Design review of a minibinder against a DUF3168 domain-containing protein

The target is a DUF3168 domain-containing protein from the Terrabacteria group.

Target sequence: MYLEKLRNTLLSVVPKVFYATNEYDNEDNAEPPFIVFQEISKRASVFAEDKPVFYMSTIQITLVTKKKDPALETKLKTTLLKNGYTPQNLSEFRNEDGSINKIYEVRLEEI

Starting binder: SRRRGRLQSVLRYAEGVLRGDITQEQLRQLIGGVRAVIAFHPELINLQRGIRDIESELYREGNVSPEALRRLAEEIAPDVERLKARVEELRNQ

All structures and effects on binding here are computed predictions, plausible estimates rather than measurements.

Step 1. For the Arg6Val, Gln29Tyr, Pro42His variant, binding to the target probably deteriorates. In the starting binder, Arg6 on helix 1 forms a salt bridge with target Glu27 and hydrogen bonds with Asn95 and Asn101, which valine cannot reproduce. Binder Gln29 only grazes target Phe93, and Pro42 has no stable contact. The variant cannot be placed reliably, and no single swap can be blamed.

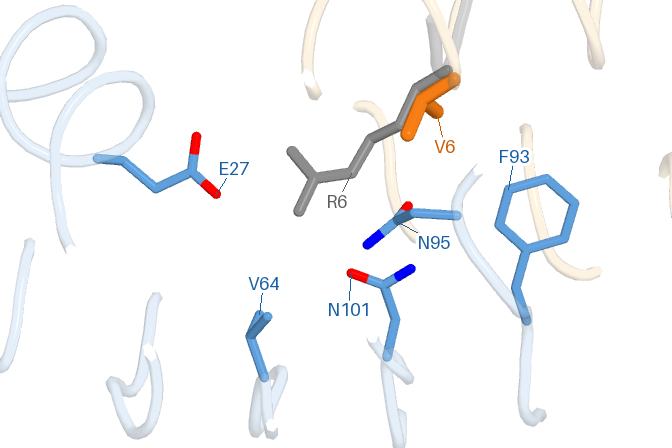
Arg6Val laid onto the earlier pose near target Glu27, Phe93, Asn95 and Asn101, with the old side chain gray, the new one orange and target residues blue. In every panel, a dashed line is a polar contact in that particular model; the discussion ignores those that don't recur across predictions.

Step 2. Swapping in Arg3Ile, Arg6Leu and Arg12Glu is predicted to leave the binder a stronger binder of the target. Ile3 gives up arginine's salt bridge to target Asp25, keeps the Tyr24 contact and the backbone hydrogen bond to Asp28, and now packs against Asp28 too. Leu6 trades arginine's polar bonds for packing on target Phe93, while Glu12 loses a faint contact with Glu96. Binder Arg2 gains a salt bridge to target Asp97. Nonpolar packing may suit this face of helix 1, though the credit cannot be divided. The variant becomes the incumbent.

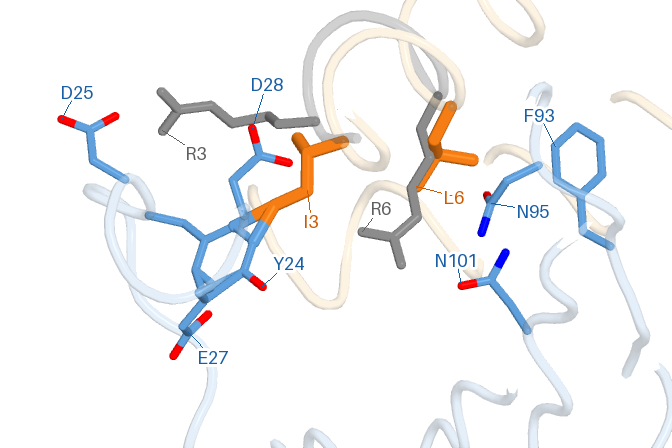
Arg3Ile and Arg6Leu with target Tyr24, Asp25, Glu27, Asp28 and Phe93.

Step 3. Ile3Tyr: a much worse binder, by prediction. Binder Ile3 fits against target Tyr24 and Asp28, whereas the tyrosine variant has no dependable pose. A broad, rigid ring may not fit where isoleucine or flexible arginine does.

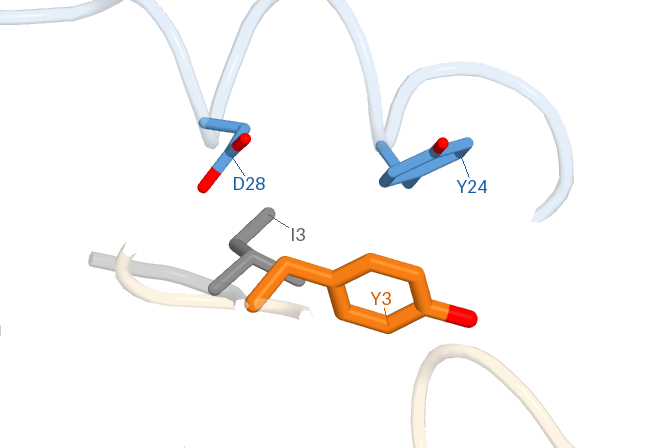
Ile3Tyr beside target Tyr24 and Asp28.

Step 4. The binder with Ala39Lys should bind the target far less avidly than the incumbent. Ala39, on helix 2, lightly touches target Ala20, Val36, Gln38, Gln60 and Thr62. With lysine, the modelled complex becomes uncertain. The site is probably too enclosed for a long side chain, and none of these neighbours offers an opposite charge.

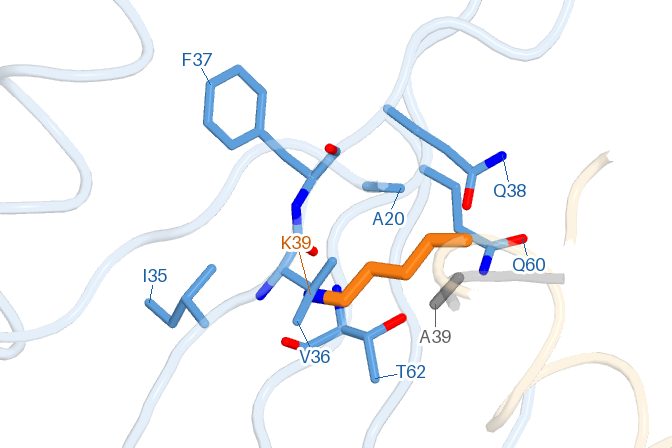
Ala39Lys laid onto the earlier pose among target Ala20, Val36, Gln38, Gln60 and Thr62.

Step 5. For the Arg35Val variant, binding probably deteriorates sharply. Binder Arg35 packs against target Leu90 and Ile103, hydrogen bonds to Ser91, and binds Gln60 through its own backbone. The valine variant settles into no clear position. Valine lacks both the reach and the polar tip that arginine seems to use on these strands.

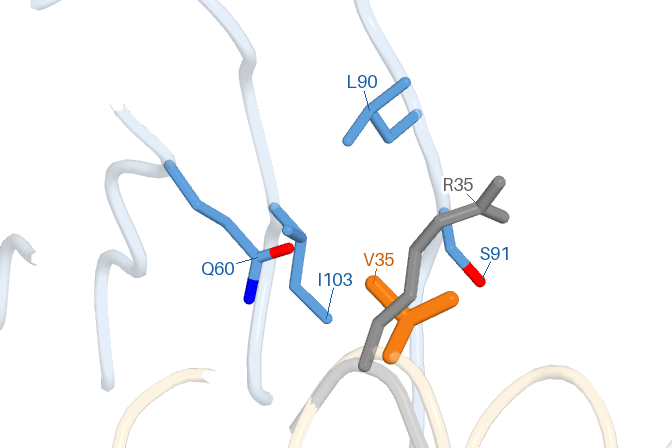
Arg35Val with target Gln60, Leu90, Ser91 and Ile103.

Step 6. Swapping in Val10Leu is expected to leave a much weaker binder. Val10, on the binder's first helix, has no lasting target contact at this stage, and the variant cannot be positioned with confidence. The contacts do not explain the loss, though leucine might crowd the binder's own packing.

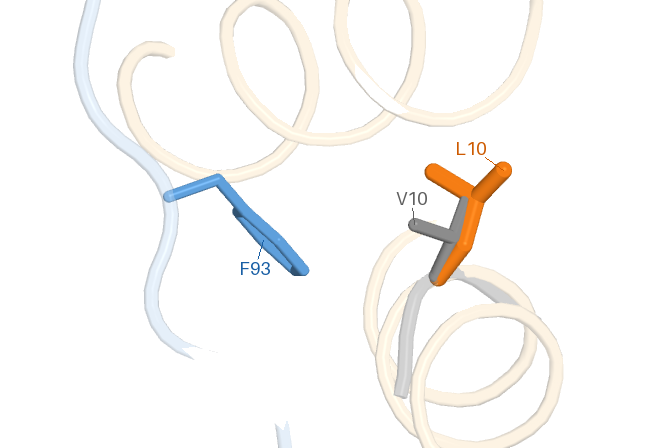
Val10Leu near target Phe93.

Step 7. Ala36Thr: a worse binder, in the model. Binder Ala36 rests against target Phe93 and Asn101, and with threonine no reliable pose emerges. A branched side chain probably needs more room than this site allows, and threonine also suits a helix less well.

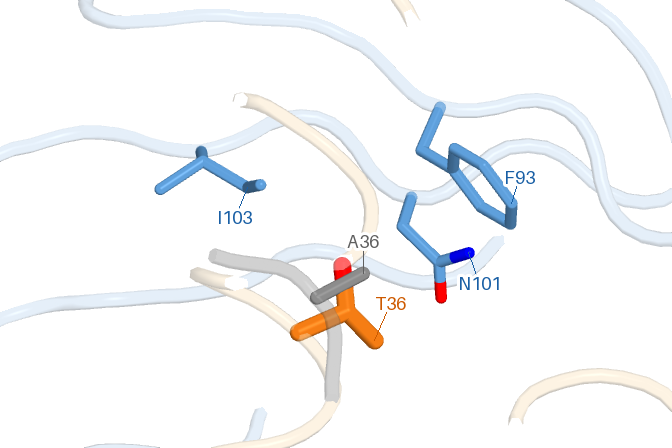
Ala36Thr with target Phe93, Asn101 and Ile103.

Step 8. The binder with Arg86Val should bind less avidly than the incumbent. Arg86, on helix 4, brushes target Tyr24 and Asp25, while valine brushes only Tyr24. Losing a positive charge near the aspartate may matter, but such faint contacts are thin evidence.

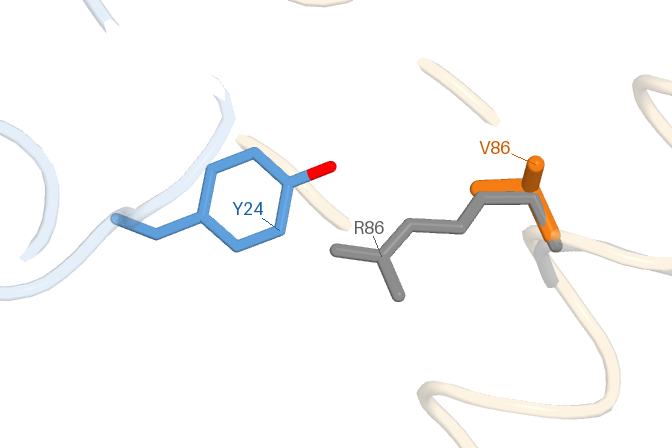
Arg86Val near target Tyr24, with the old binder laid onto the new pose.

Step 9. For the Leu6Asp variant, binding probably deteriorates severely. Binder Leu6 packs on target Phe93, and the aspartate variant has no trustworthy pose. A short, charged side chain is a poor cover for that ring, and it may be repelled by the acidic target residues nearby.

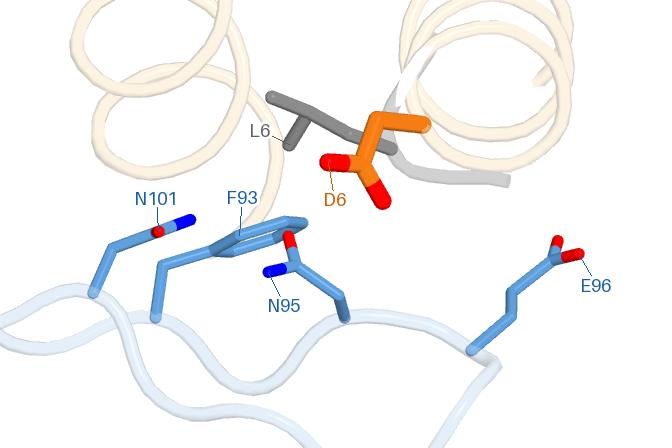
Leu6Asp with target Phe93, Asn95, Glu96 and Asn101.

Step 10. Swapping in Ile3Leu, Ala39Ile and Leu90Lys is predicted to leave a weaker binder. Leu3 keeps the backbone hydrogen bond to target Asp28 but loses the packing on Tyr24 and Asp28. Ile39 packs on target Val36 and Gln60, which alanine only touched, and binder Lys90 forms a new salt bridge with target Asp25. The gains apparently fail to offset the costs, but no swap is isolated.

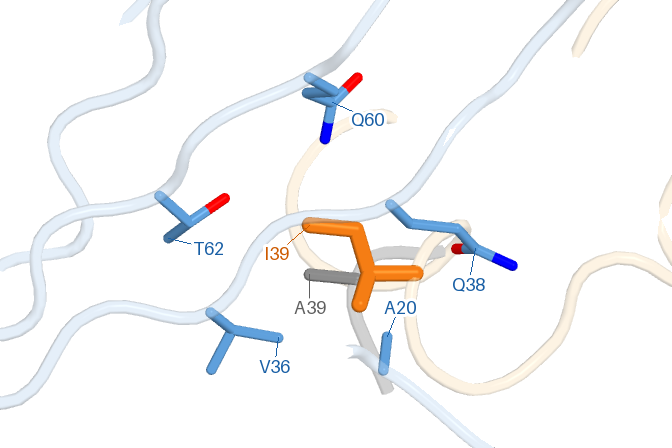
Ala39Ile among target Ala20, Val36, Gln38, Gln60 and Thr62.

Step 11. Gly5Ala: a worse binder, as computed. The added methyl group turns a glancing contact with target Glu96 into packing, and binder Ile38 gains contact with target Gln60. However, binder Arg2 stops packing on target Asn95. The extra bulk may nudge the start of helix 1 out of place.

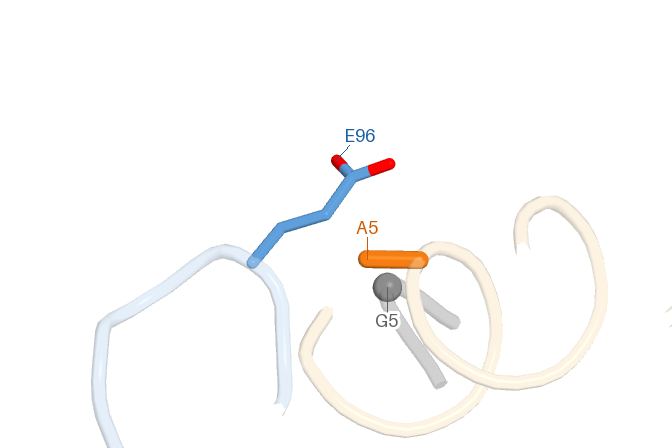
Gly5Ala beside target Glu96.

Step 12. The binder with Glu43Ser should bind more avidly than the incumbent. Glu43, in the loop after helix 2, just reaches target Asn22, and serine makes no steady contact here. Nearby, binder Ile38 and Ala39 now pack on target Gln60 and Thr62 respectively. Removing a negative charge near an acidic target loop may let helix 2 sit closer. This variant becomes the incumbent.

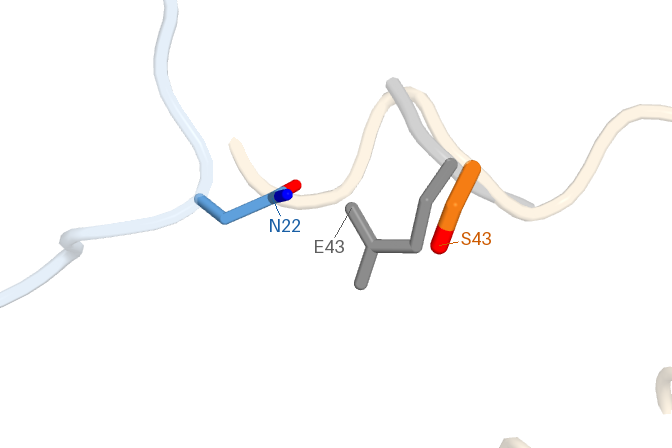
Glu43Ser near target Asn22.

Step 13. For the Ala14Leu variant, binding probably improves greatly. Neither side chain at this helix 1 position keeps contact with the target, so the effect seems indirect, perhaps through firmer packing within the binder. Binder Gln48 now packs on target Ile40 and hydrogen bonds to its backbone, and binder Arg35 regains its intermittent bond to target Ser91. Binder Ile3 and Ala39 lose their backbone hydrogen bonds, and Phe40 leaves target Val36. The swap is kept in the new incumbent.

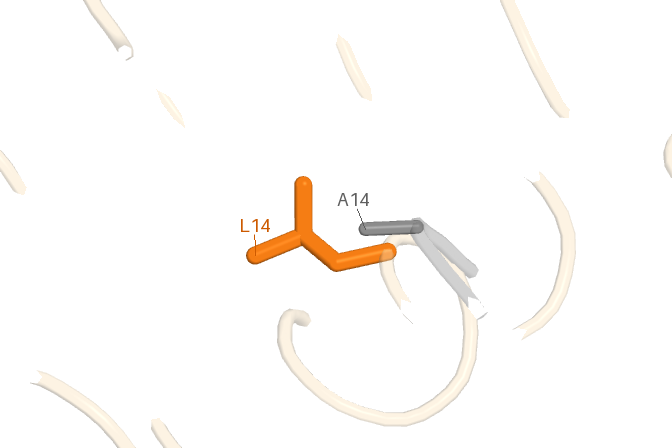
Ala14Leu, with no target residue close enough to be drawn.

Step 14. Swapping in Arg35Asn is expected to leave a weaker binder. Asparagine preserves the hydrogen bonds to target Gln60 and Ser91 and the packing on Ile103, but no longer reaches target Leu90. New bonds from binder Arg52 to target Gln60 and Glu105 do not compensate. Together with the valine variant, this suggests that both length and polarity count here.

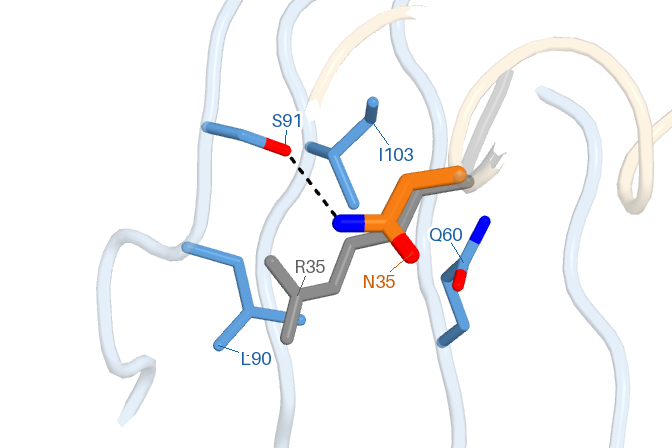
Arg35Asn with target Gln60, Leu90, Ser91 and Ile103.

Step 15. Gly32Tyr: a far worse binder, by prediction. Gly32, on helix 2, skims target Ser91, Phe93 and Ile103, and the tyrosine variant cannot be placed reliably. The helix probably lies too close to the strands to admit a ring.

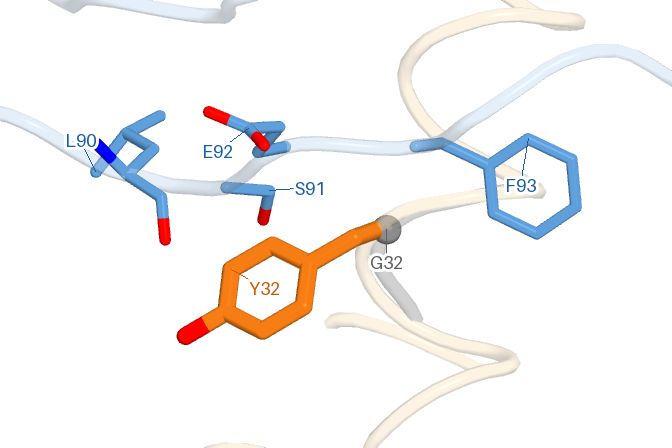
Gly32Tyr laid onto the earlier pose beside target Leu90, Ser91, Glu92 and Phe93.

Step 16. The binder with Arg2Lys should bind much less avidly than the incumbent. Arg2 hydrogen bonds to the backbone of target Glu27 and Ala30 and packs on Pro32, Phe34, Asn95 and Asp97. Lysine retains only Pro32. Binder Leu6 picks up target Asn95, but Gln48 loses target Ile40. Since the charge is unchanged, arginine's flat guanidinium group, with its spread of hydrogen bond donors, seems to be what matters.

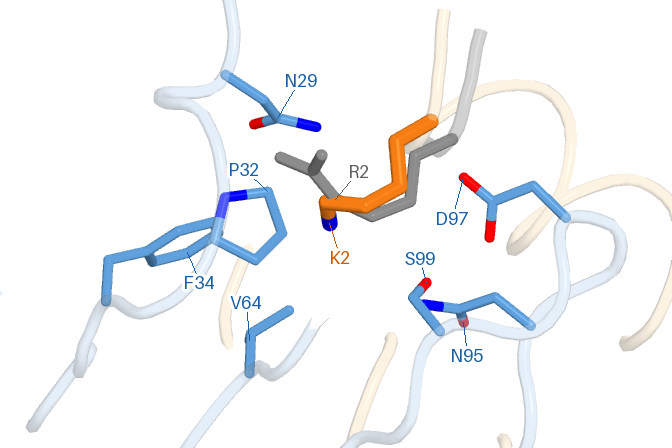
Arg2Lys with target Pro32, Phe34, Asn95 and Asp97.

Step 17. For the Gly33Ser variant, binding probably deteriorates steeply. Binder Gly33 makes only slight contact with target Phe93, yet serine leaves the pose unresolved. Even a small polar side chain may intrude on the space the ring occupies.

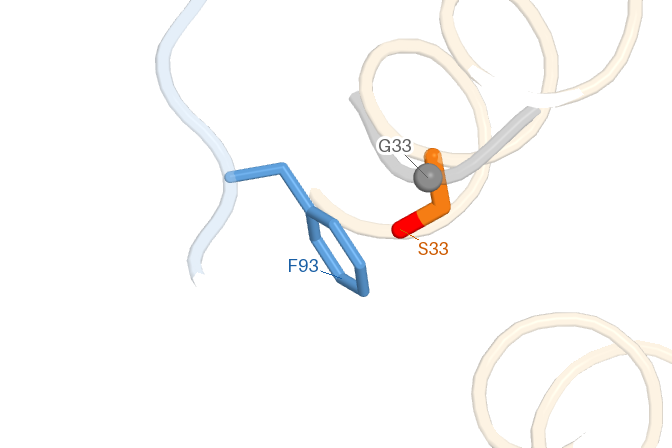
Gly33Ser beside target Phe93.

Step 18. Swapping in Tyr13Ser is predicted to leave a far weaker binder. Binder Tyr13 packs on target Phe93, while serine holds no contact. Binder Ser9 also shifts its packing from Phe93 to Glu96, Arg35 loses its bond to target Ser91, and His41 gains contact with target Glu23. The tyrosine ring probably helps enclose Phe93 and steady the surrounding interface.

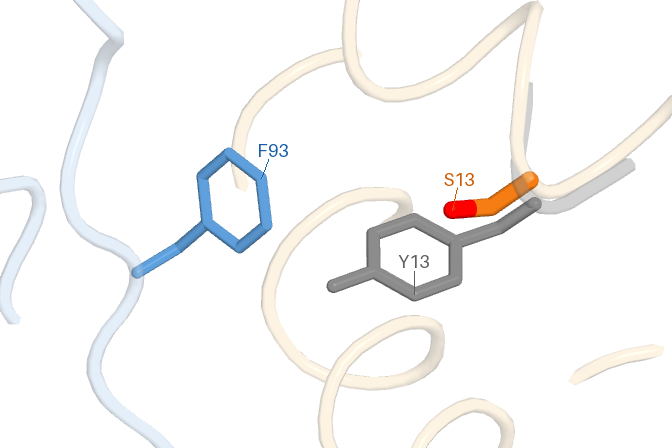
Tyr13Ser near target Phe93.

The best design is the incumbent from step 13, carrying Arg3Ile, Arg6Leu, Arg12Glu, Ala14Leu and Glu43Ser. It is predicted to bind far better than the starting binder, with a confidently modelled interface.

Final binder: SRIRGLLQSVLEYLEGVLRGDITQEQLRQLIGGVRAVIAFHPSLINLQRGIRDIESELYREGNVSPEALRRLAEEIAPDVERLKARVEELRNQ

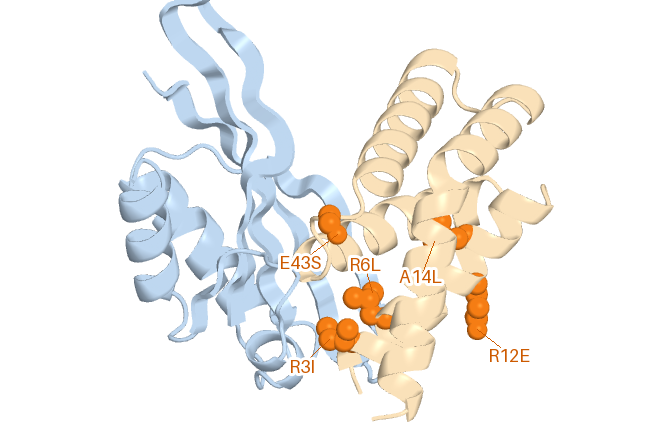
The whole final complex, with the target pale blue, the binder pale orange and side chains that differ from the start as orange spheres.

The predictions favor a binder that surrounds target Phe93, as Leu6, Ser9, Val10 and Tyr13 do in the final model, with a nonpolar side chain at position 6 and a large ring at 13. They favor arginine at binder position 2 to grip the backbone of target Glu27 and Ala30, and at 35 to span target Leu90, Ser91 and Ile103. Isoleucine at 3 suits target Asp28. Where helix 2 lies across the strands, the preference is for very small residues: Gly32, Gly33, Ala36 and Ala39.

At the margins, the models favor serine over glutamate at binder position 43, which hydrogen bonds to target Asn22 in the final complex, and leucine at 14, despite its distance from the target. They argue against negative charge at 6, a ring at 3, shorter residues at 2, 13, 35 or 86, and added bulk at 5, 10 or the close-fitting face of helix 2.